Mutating a nanobody against a bacterial carrier domain-containing protein

The target is a bacterial carrier domain-containing protein, or possibly one domain of it: MSLNKKAIEAAIKARIVEIAAETGDDASELGVDEIIPATGLIDSTGLLELIAWYEKTYQIPLAQEEINIDNLGSLARMAEFVLRKKGLL

The starting nanobody, numbered sequentially and not by an antibody scheme, is: EVQLLESGGGEVQPGGSLRLSCAASGFTFSNYAMSWYRQAPGKQREWVSVIMLGGMAFYAESVKGRFTISRDNAKNTLYLQMSSLRAEDTAVYYCAKGRKGRLGDGADYWGQGTLVTVKP

Computed backbone of the complex, before any changes:
């Protein structure tokens, strides 16, 4: 699995597009710096699905205090957090 | 047509409190996540807080513990209770409607803004 920032952002966006589509929403134009809960493109169930997928996909167990908007609130932040957790930044 | 009208801004001393309101119309308010953003002079607009359909709320770390977002779906109104205000909170505050679904859910998702000035 390729671990560079743009590749991670694209993968997370693709997953969000899948989750949003389950409730009839179109996340295809989600910007990398948009705050994902503020868009309303996915609901709180979808956010939980996203976080579970993210933990498993990148093999990064998350502490409760790490699950916050500063770390995980946008595509860019989530990609940066993965890279930091893996010591690649 | 979607309309969002912010109010409650004003001048306040450091450590003071203000409550912002946003009157919403033109959409089914209870079906959308609602947010506050702010823009200080010469700066980019930044996200402050969101409240989702079920009442779950998130905050920027810079305001967490000081600001509380809430909504009253019967009155189609979004609120931001601001406490322990600091000079860096000085900004125009904007109410924003979340996107929920298809293209064409309206073009303008922002209010006019309300100015909050925290005196140095």

Nothing here was measured: the structures and all effects on binding are a model's predictions.

The first trial is A33G, in CDR1 of the nanobody, where Ala33 just grazes the target's Pro37 and Gly40. By the model, the variant is about as likely to bind as the starting design, which remains the reference, the design on which each trial is built and against which it is judged. Gly33 makes no steady contact, so the alanine's methyl group seems to contribute little.

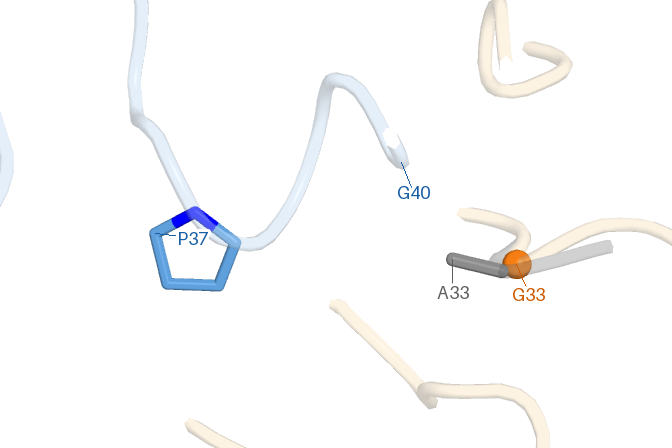
A33G beside target Pro37 and Gly40, with the old residue in gray, the new one in orange and the target's residues in blue. Only one of the repeated predictions is pictured each time, with dashes for its possible hydrogen bonds; the description keeps to bonds found in a majority of the models.

The second trial, A33L, puts a branched hydrophobic side chain in place of that same methyl near target Pro37 and Gly40. The model finds this variant less likely to bind, and Ala33 stays. The complex is not placed with confidence, so there are no new contacts to read. My guess is that leucine needs more room than this target loop leaves.

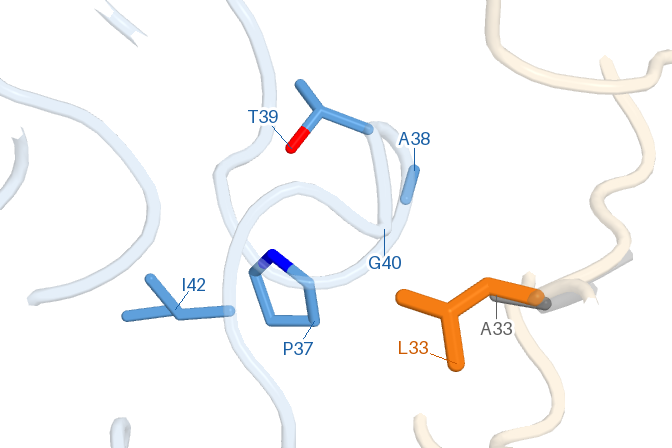
A33L laid onto the reference pose, with target Pro37 to Gly40 and Ile42.

A33F offers target Pro37 and Gly40 an aromatic ring instead of the alanine. Predicted binding becomes less likely, and the mutation is dropped. Again there is no trustworthy pose. Rings often stack well on proline, but only if they fit, and crowding would account for both this result and the leucine's.

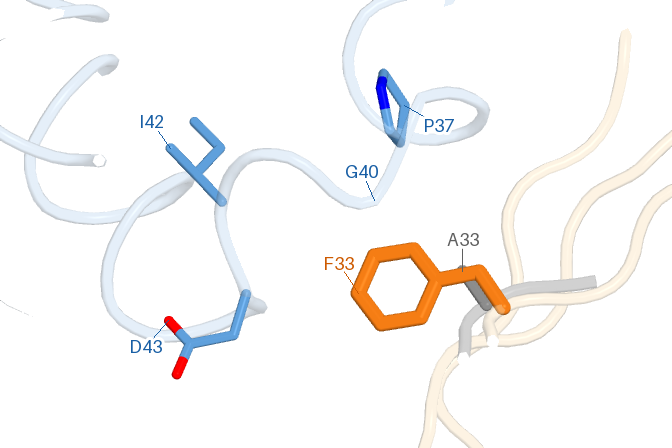
A33F with target Pro37, Gly40, Ile42 and Asp43.

G98I moves to CDR3, where the nanobody's Gly98 lightly brushes target Ala38 and Thr39. This variant is less likely to bind, by the model, so the glycine is kept. Its position on the target is too uncertain to interpret. Isoleucine adds bulk and restricts the backbone, and either could disturb the way CDR3 lies against the target.

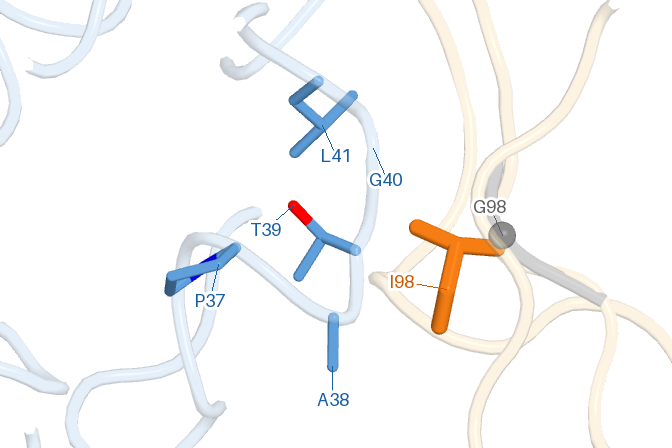
G98I laid onto the reference pose, with target Pro37 to Leu41.

In S35Y, the CDR1 serine that just reaches target Ala38 becomes a tyrosine. The model rates binding as less likely, and the starting design is still the reference. No reliable pose emerges. Tyrosine keeps a hydroxyl but carries it on a long, rigid side chain, probably too much for the space beside that alanine.

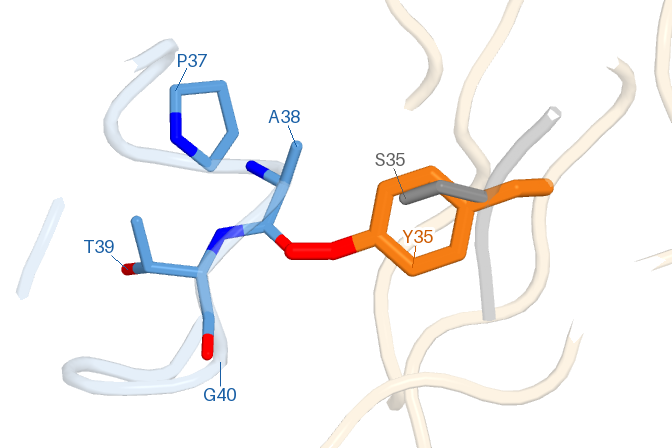
S35Y with target Pro37, Ala38, Thr39 and Gly40.

G101F changes a CDR3 glycine whose backbone hydrogen-bonds to target Asp25. By the model, this design is more likely to bind, and it becomes the reference. Phe101 keeps the backbone bond and now lies against target Asp25 and Asp26, so the likely gain is extra contact surface at a spot with room for a ring. Elsewhere, the nanobody's Glu61 no longer sits close to the like charge of target Asp70, which may also help.

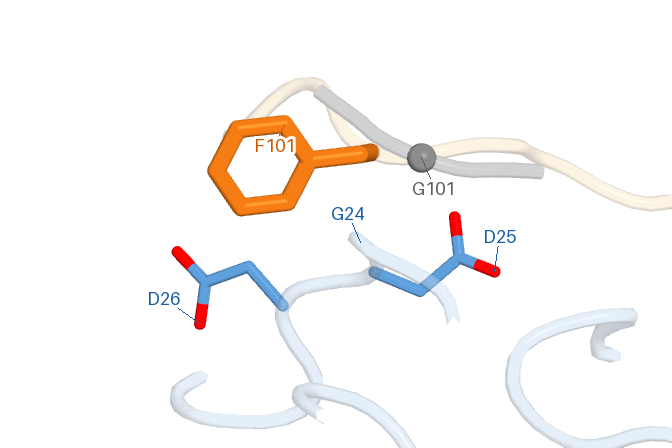
G101F with target Gly24, Asp25 and Asp26.

Next is D108Y, also in CDR3, where Asp108 holds its negative charge near that of target Glu34. The variant is far more likely to bind, by the model, and takes over as the reference, carrying Phe101 with it. Tyr108 hydrogen-bonds to target Glu34 and rests against both that residue and Thr39. A probable repulsion has gone and new contacts have formed, and this trial alone cannot say which matters more.

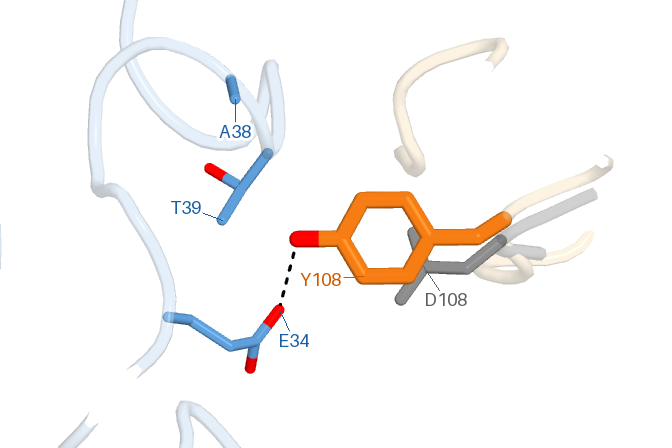
D108Y with target Glu34, Ala38 and Thr39.

M56L alters a CDR2 methionine that leans on target Ser44. The modelled likelihood of binding is essentially unchanged, so the reference keeps Met56. Leucine makes only glancing contact with the serine, which suggests that little depends on the methionine's packing in this arrangement.

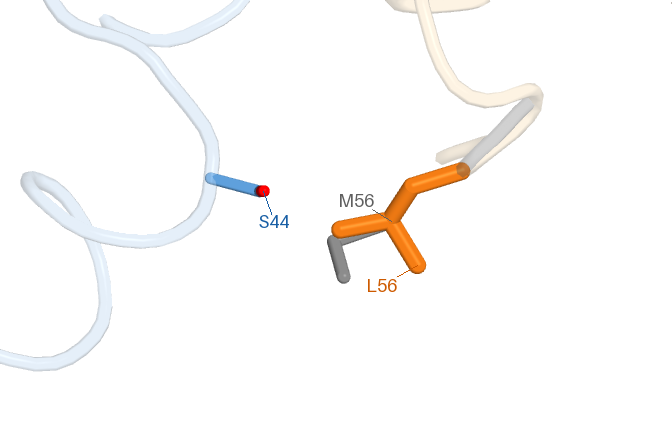
M56L beside target Ser44.

A57I changes the neighbouring CDR2 residue, an alanine with no steady hold on the target. The model judges the result more likely to bind, and Ile57 joins Phe101 and Tyr108 in the reference. The isoleucine makes no steady contact either, but the loop around it does: the backbones of the nanobody's Leu53 and Gly55 now hydrogen-bond to target Ser44, with Leu53 also pairing backbone to backbone. Meanwhile the backbone of Arg102 in CDR3 lets go of target Asp25. I read this as an indirect effect, in which the beta-branched residue may favor a CDR2 shape that meets the serine.

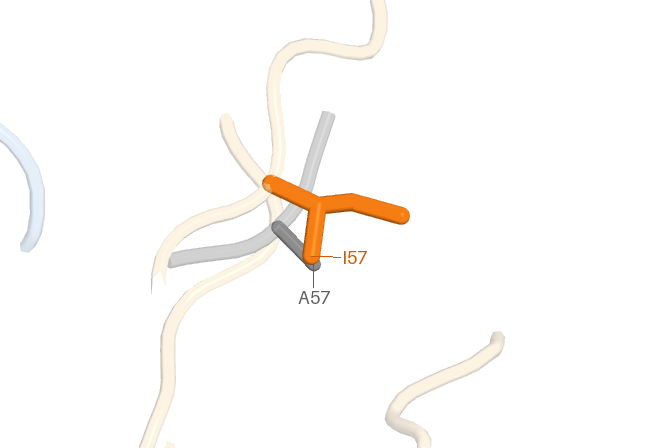
A57I, with no target residue close enough to be drawn.

M56L is now tried in this new setting, where Met56 touches target Ser44, Leu47 and Leu48 and has a backbone hydrogen bond to the serine. Binding is predicted to be about as likely as before, and the reference stands. Leu56 keeps the hydrogen bond and the contacts with target Ser44 and Leu48, though not Leu47. Either hydrophobic side chain seems adequate against this helix.

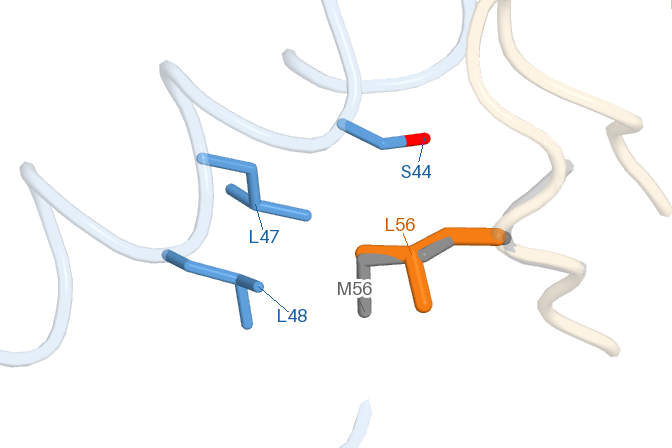
M56L with target Ser44, Leu47 and Leu48.

G98A adds just a methyl group to the CDR3 glycine that skims target Ala38 and Thr39. By the model, that leaves the nanobody less likely to bind, and it is not carried forward. Ala98 grazes the same residues plus target Gly40, and the nanobody's Arg102 regains its backbone bond to target Asp25, so the contacts do not explain the loss. With both alanine and isoleucine disfavored, the position may need glycine's backbone freedom or its lack of a side chain.

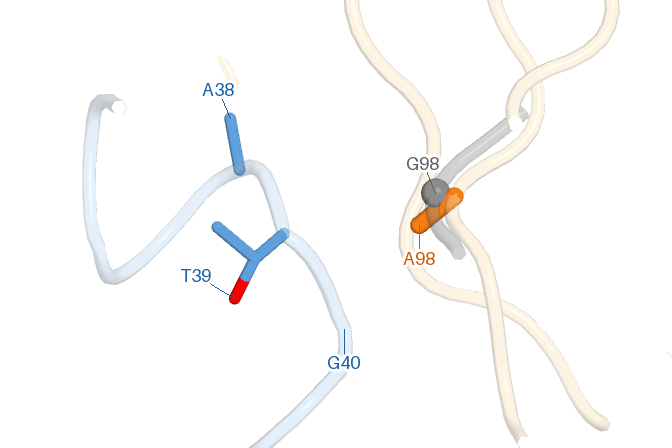
G98A with target Ala38, Thr39 and Gly40.

S35V trades the hydroxyl-bearing Ser35, in light contact with target Ala38, for a small, branched hydrophobic residue. The model makes this variant far less likely to bind, and the serine stays. Val35 sits more fully against that alanine, and Lys100 in CDR3 gains contact with target Asp25, neither of which accounts for the drop. Perhaps the lost hydroxyl matters, possibly within the nanobody itself.

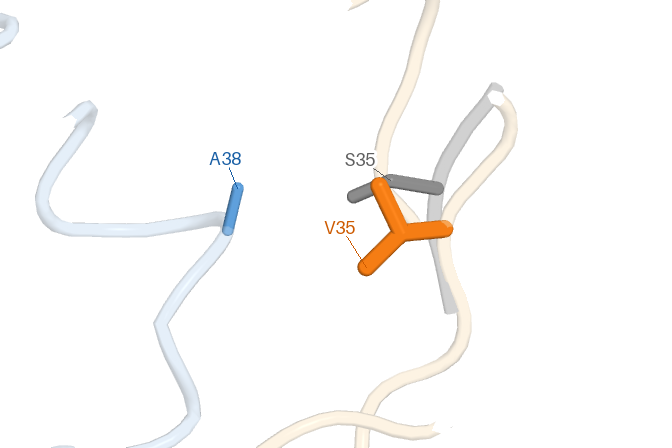
S35V beside target Ala38.

Y108S removes the CDR3 tyrosine that hydrogen-bonds to target Glu34 and lies against it and Thr39. The predicted chance of binding hardly moves, and Tyr108 remains in the reference. Ser108 has no steady target contact, which suggests that the large gain from D108Y came mainly from removing the negative charge. One caution is that the nanobody's Lys100 gains a salt bridge to target Asp25 and its Arg102 a backbone bond to the same residue, and these could mask some loss.

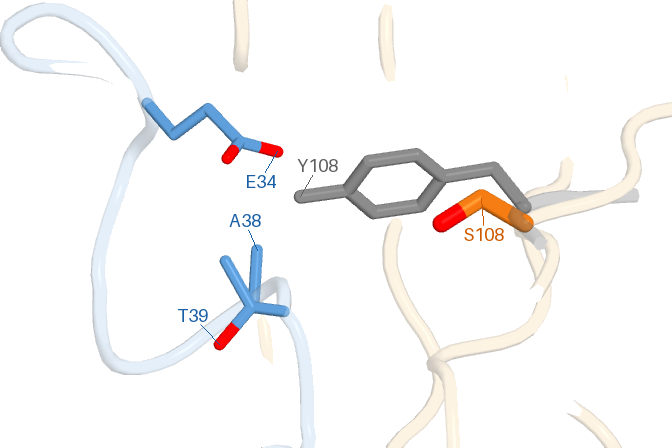
Y108S with target Glu34, Ala38 and Thr39.

A33M places a long, flexible side chain where Ala33 just meets target Pro37 and Gly40. Binding is far less likely, by the model, and the mutation is discarded. Met33 presses on target Ala38 and Gly40, while Leu53, Gly55 and Leu53's CDR2 neighbour Met56 each lose a backbone hydrogen bond to target Ser44. Bulk here plausibly levers CDR2 away from the target, which fits glycine being tolerated while leucine and phenylalanine are not.

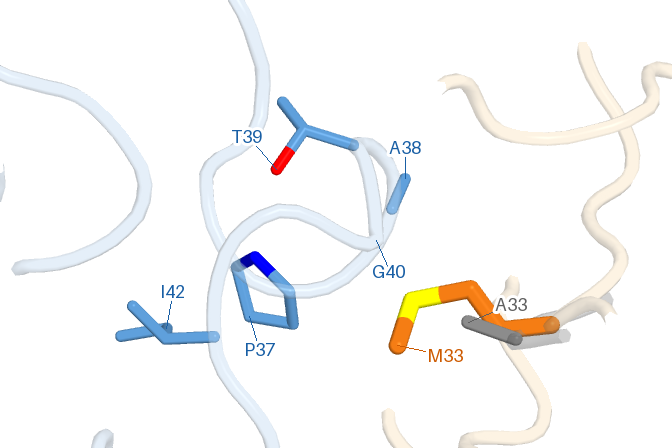
A33M with target Pro37 to Gly40 and Ile42.

G54T changes a CDR2 glycine that makes faint contact with target Ser44. The model finds the variant far less likely to bind, so Gly54 is retained. Thr54 makes its own hydrogen bond to the serine, but those from the backbones of the nanobody's Leu53 and Gly55 disappear. Its Arg102 regains the bond to target Asp25, evidently without making up the difference. Glycine probably permits a turn that threonine cannot easily adopt.

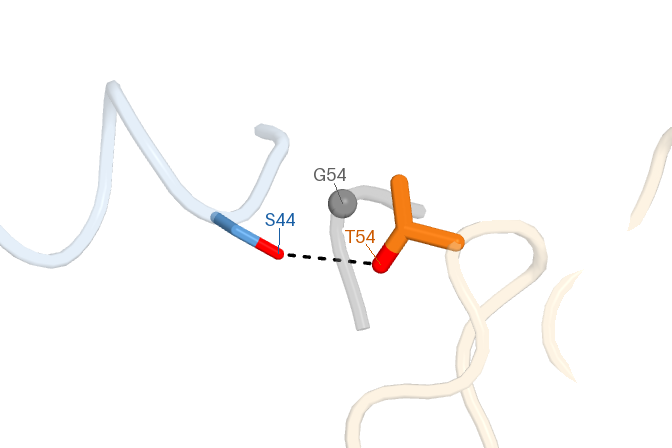
G54T beside target Ser44.

F58E puts a carboxylate in place of the CDR2 ring that nestles against target Pro37, Leu47 and Ile69. The modelled likelihood of binding falls steeply, and the reference is unchanged. Of those partners, Glu58 keeps only Ile69. The nanobody's Leu53 and Gly55 also lose their bonds to target Ser44, although its Glu61 picks up contact with target Asn68. A charge is a poor match for this hydrophobic patch, and the ring probably helps seat the rest of CDR2.

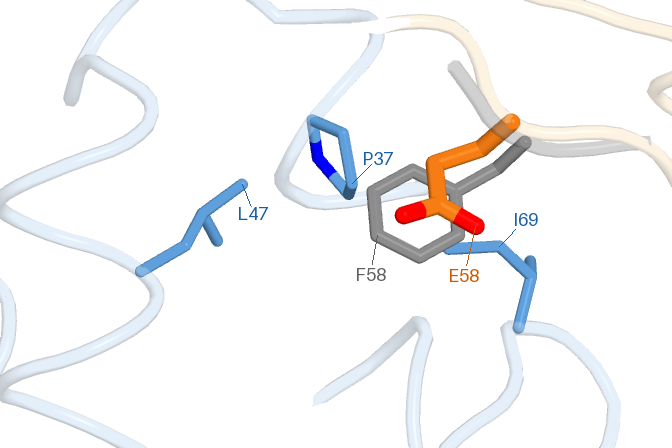
F58E with target Pro37, Leu47 and Ile69.

The next trial combines Y32D and S35T in CDR1 with M56L in CDR2. In the reference, Tyr32 has no steady target contact, Ser35 brushes target Ala38, and Met56 touches target Ser44, Leu47 and Leu48. Together the mutations make the nanobody more likely to bind, by the model, and all three are kept.

Asp32 lightly meets target Thr39 and Gly40, Thr35 settles against Ala38, and Leu56 preserves the methionine's contacts, including the backbone bond. Elsewhere in the nanobody, Leu53 gains contact with target Asp43, Arg99 hydrogen-bonds to the backbone of target Glu29, and Lys100 rests on target Asp25. The close approach of its Glu61 to target Asp70, which comes and goes between designs, is absent. No single mutation can take the credit, although M56L alone was neutral. Threonine is about the size of valine but keeps a hydroxyl, which would fit a need for a small polar residue at position 35.

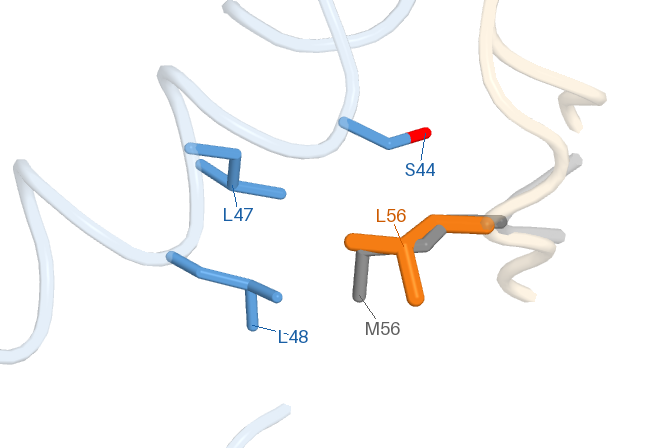
M56L, one of the three mutations, with target Ser44, Leu47 and Leu48.

That design is the best of the run. It carries Y32D, S35T, M56L, A57I, G101F and D108Y, has a confidently predicted interface and is, by the model, far more likely to bind than the starting nanobody.

Its sequence is: EVQLLESGGGEVQPGGSLRLSCAASGFTFSNDAMTWYRQAPGKQREWVSVIMLGGLIFYAESVKGRFTISRDNAKNTLYLQMSSLRAEDTAVYYCAKGRKFRLGDGAYYWGQGTLVTVKP

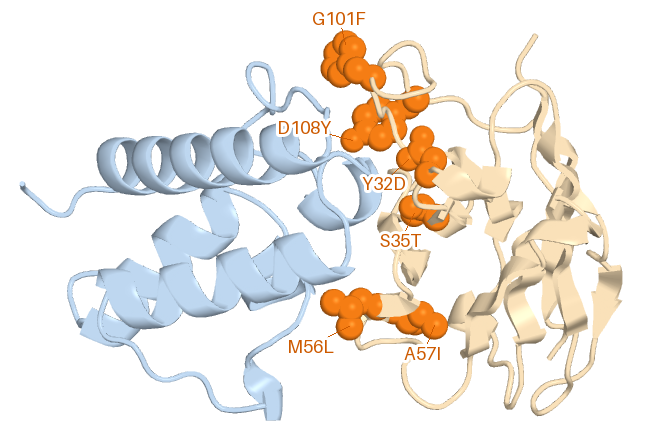
The whole final complex, with the target in pale blue, the nanobody in pale orange and the side chains that differ from the start as orange spheres.

The predictions favor a binder that covers the target's hydrophobic surface with matching side chains. The nanobody's Phe58 lies on target Pro37, Leu47 and Ile69, and a negative charge in its place is strongly disfavored. Beside it, framework Trp47 covers target Ile35 and Ile69, and Val50 and Met52 of CDR2 converge on target Pro37, though these three were never varied. Target Ser44 is best met by the CDR2 backbone at positions 53, 55 and 56, with glycine at 54, leucine or methionine at 56, and isoleucine at 57 apparently supporting the loop.

On the target's acidic side, the favored CDR3 has Arg99 in a salt bridge with target Glu34 and backbone-bonded to Thr39, and Lys100 in a salt bridge with target Asp25. That aspartate also hydrogen-bonds to the backbones of the nanobody's Phe101 and Arg102. A ring is preferred to glycine at 101, where it ends up against target Asp26 and Leu41. Position 108 does best uncharged among the residues tried, with tyrosine and serine about equal.

Where the nanobody faces the target loop from Pro37 to Gly40, the predictions favor small residues: alanine or glycine at 33, glycine at 98, and serine at 35, or threonine at least alongside its companion mutations. They argue against bulk at these positions, valine at 35, an acid near target Glu34, and any new side-chain contact that costs CDR2 its backbone bonds to target Ser44.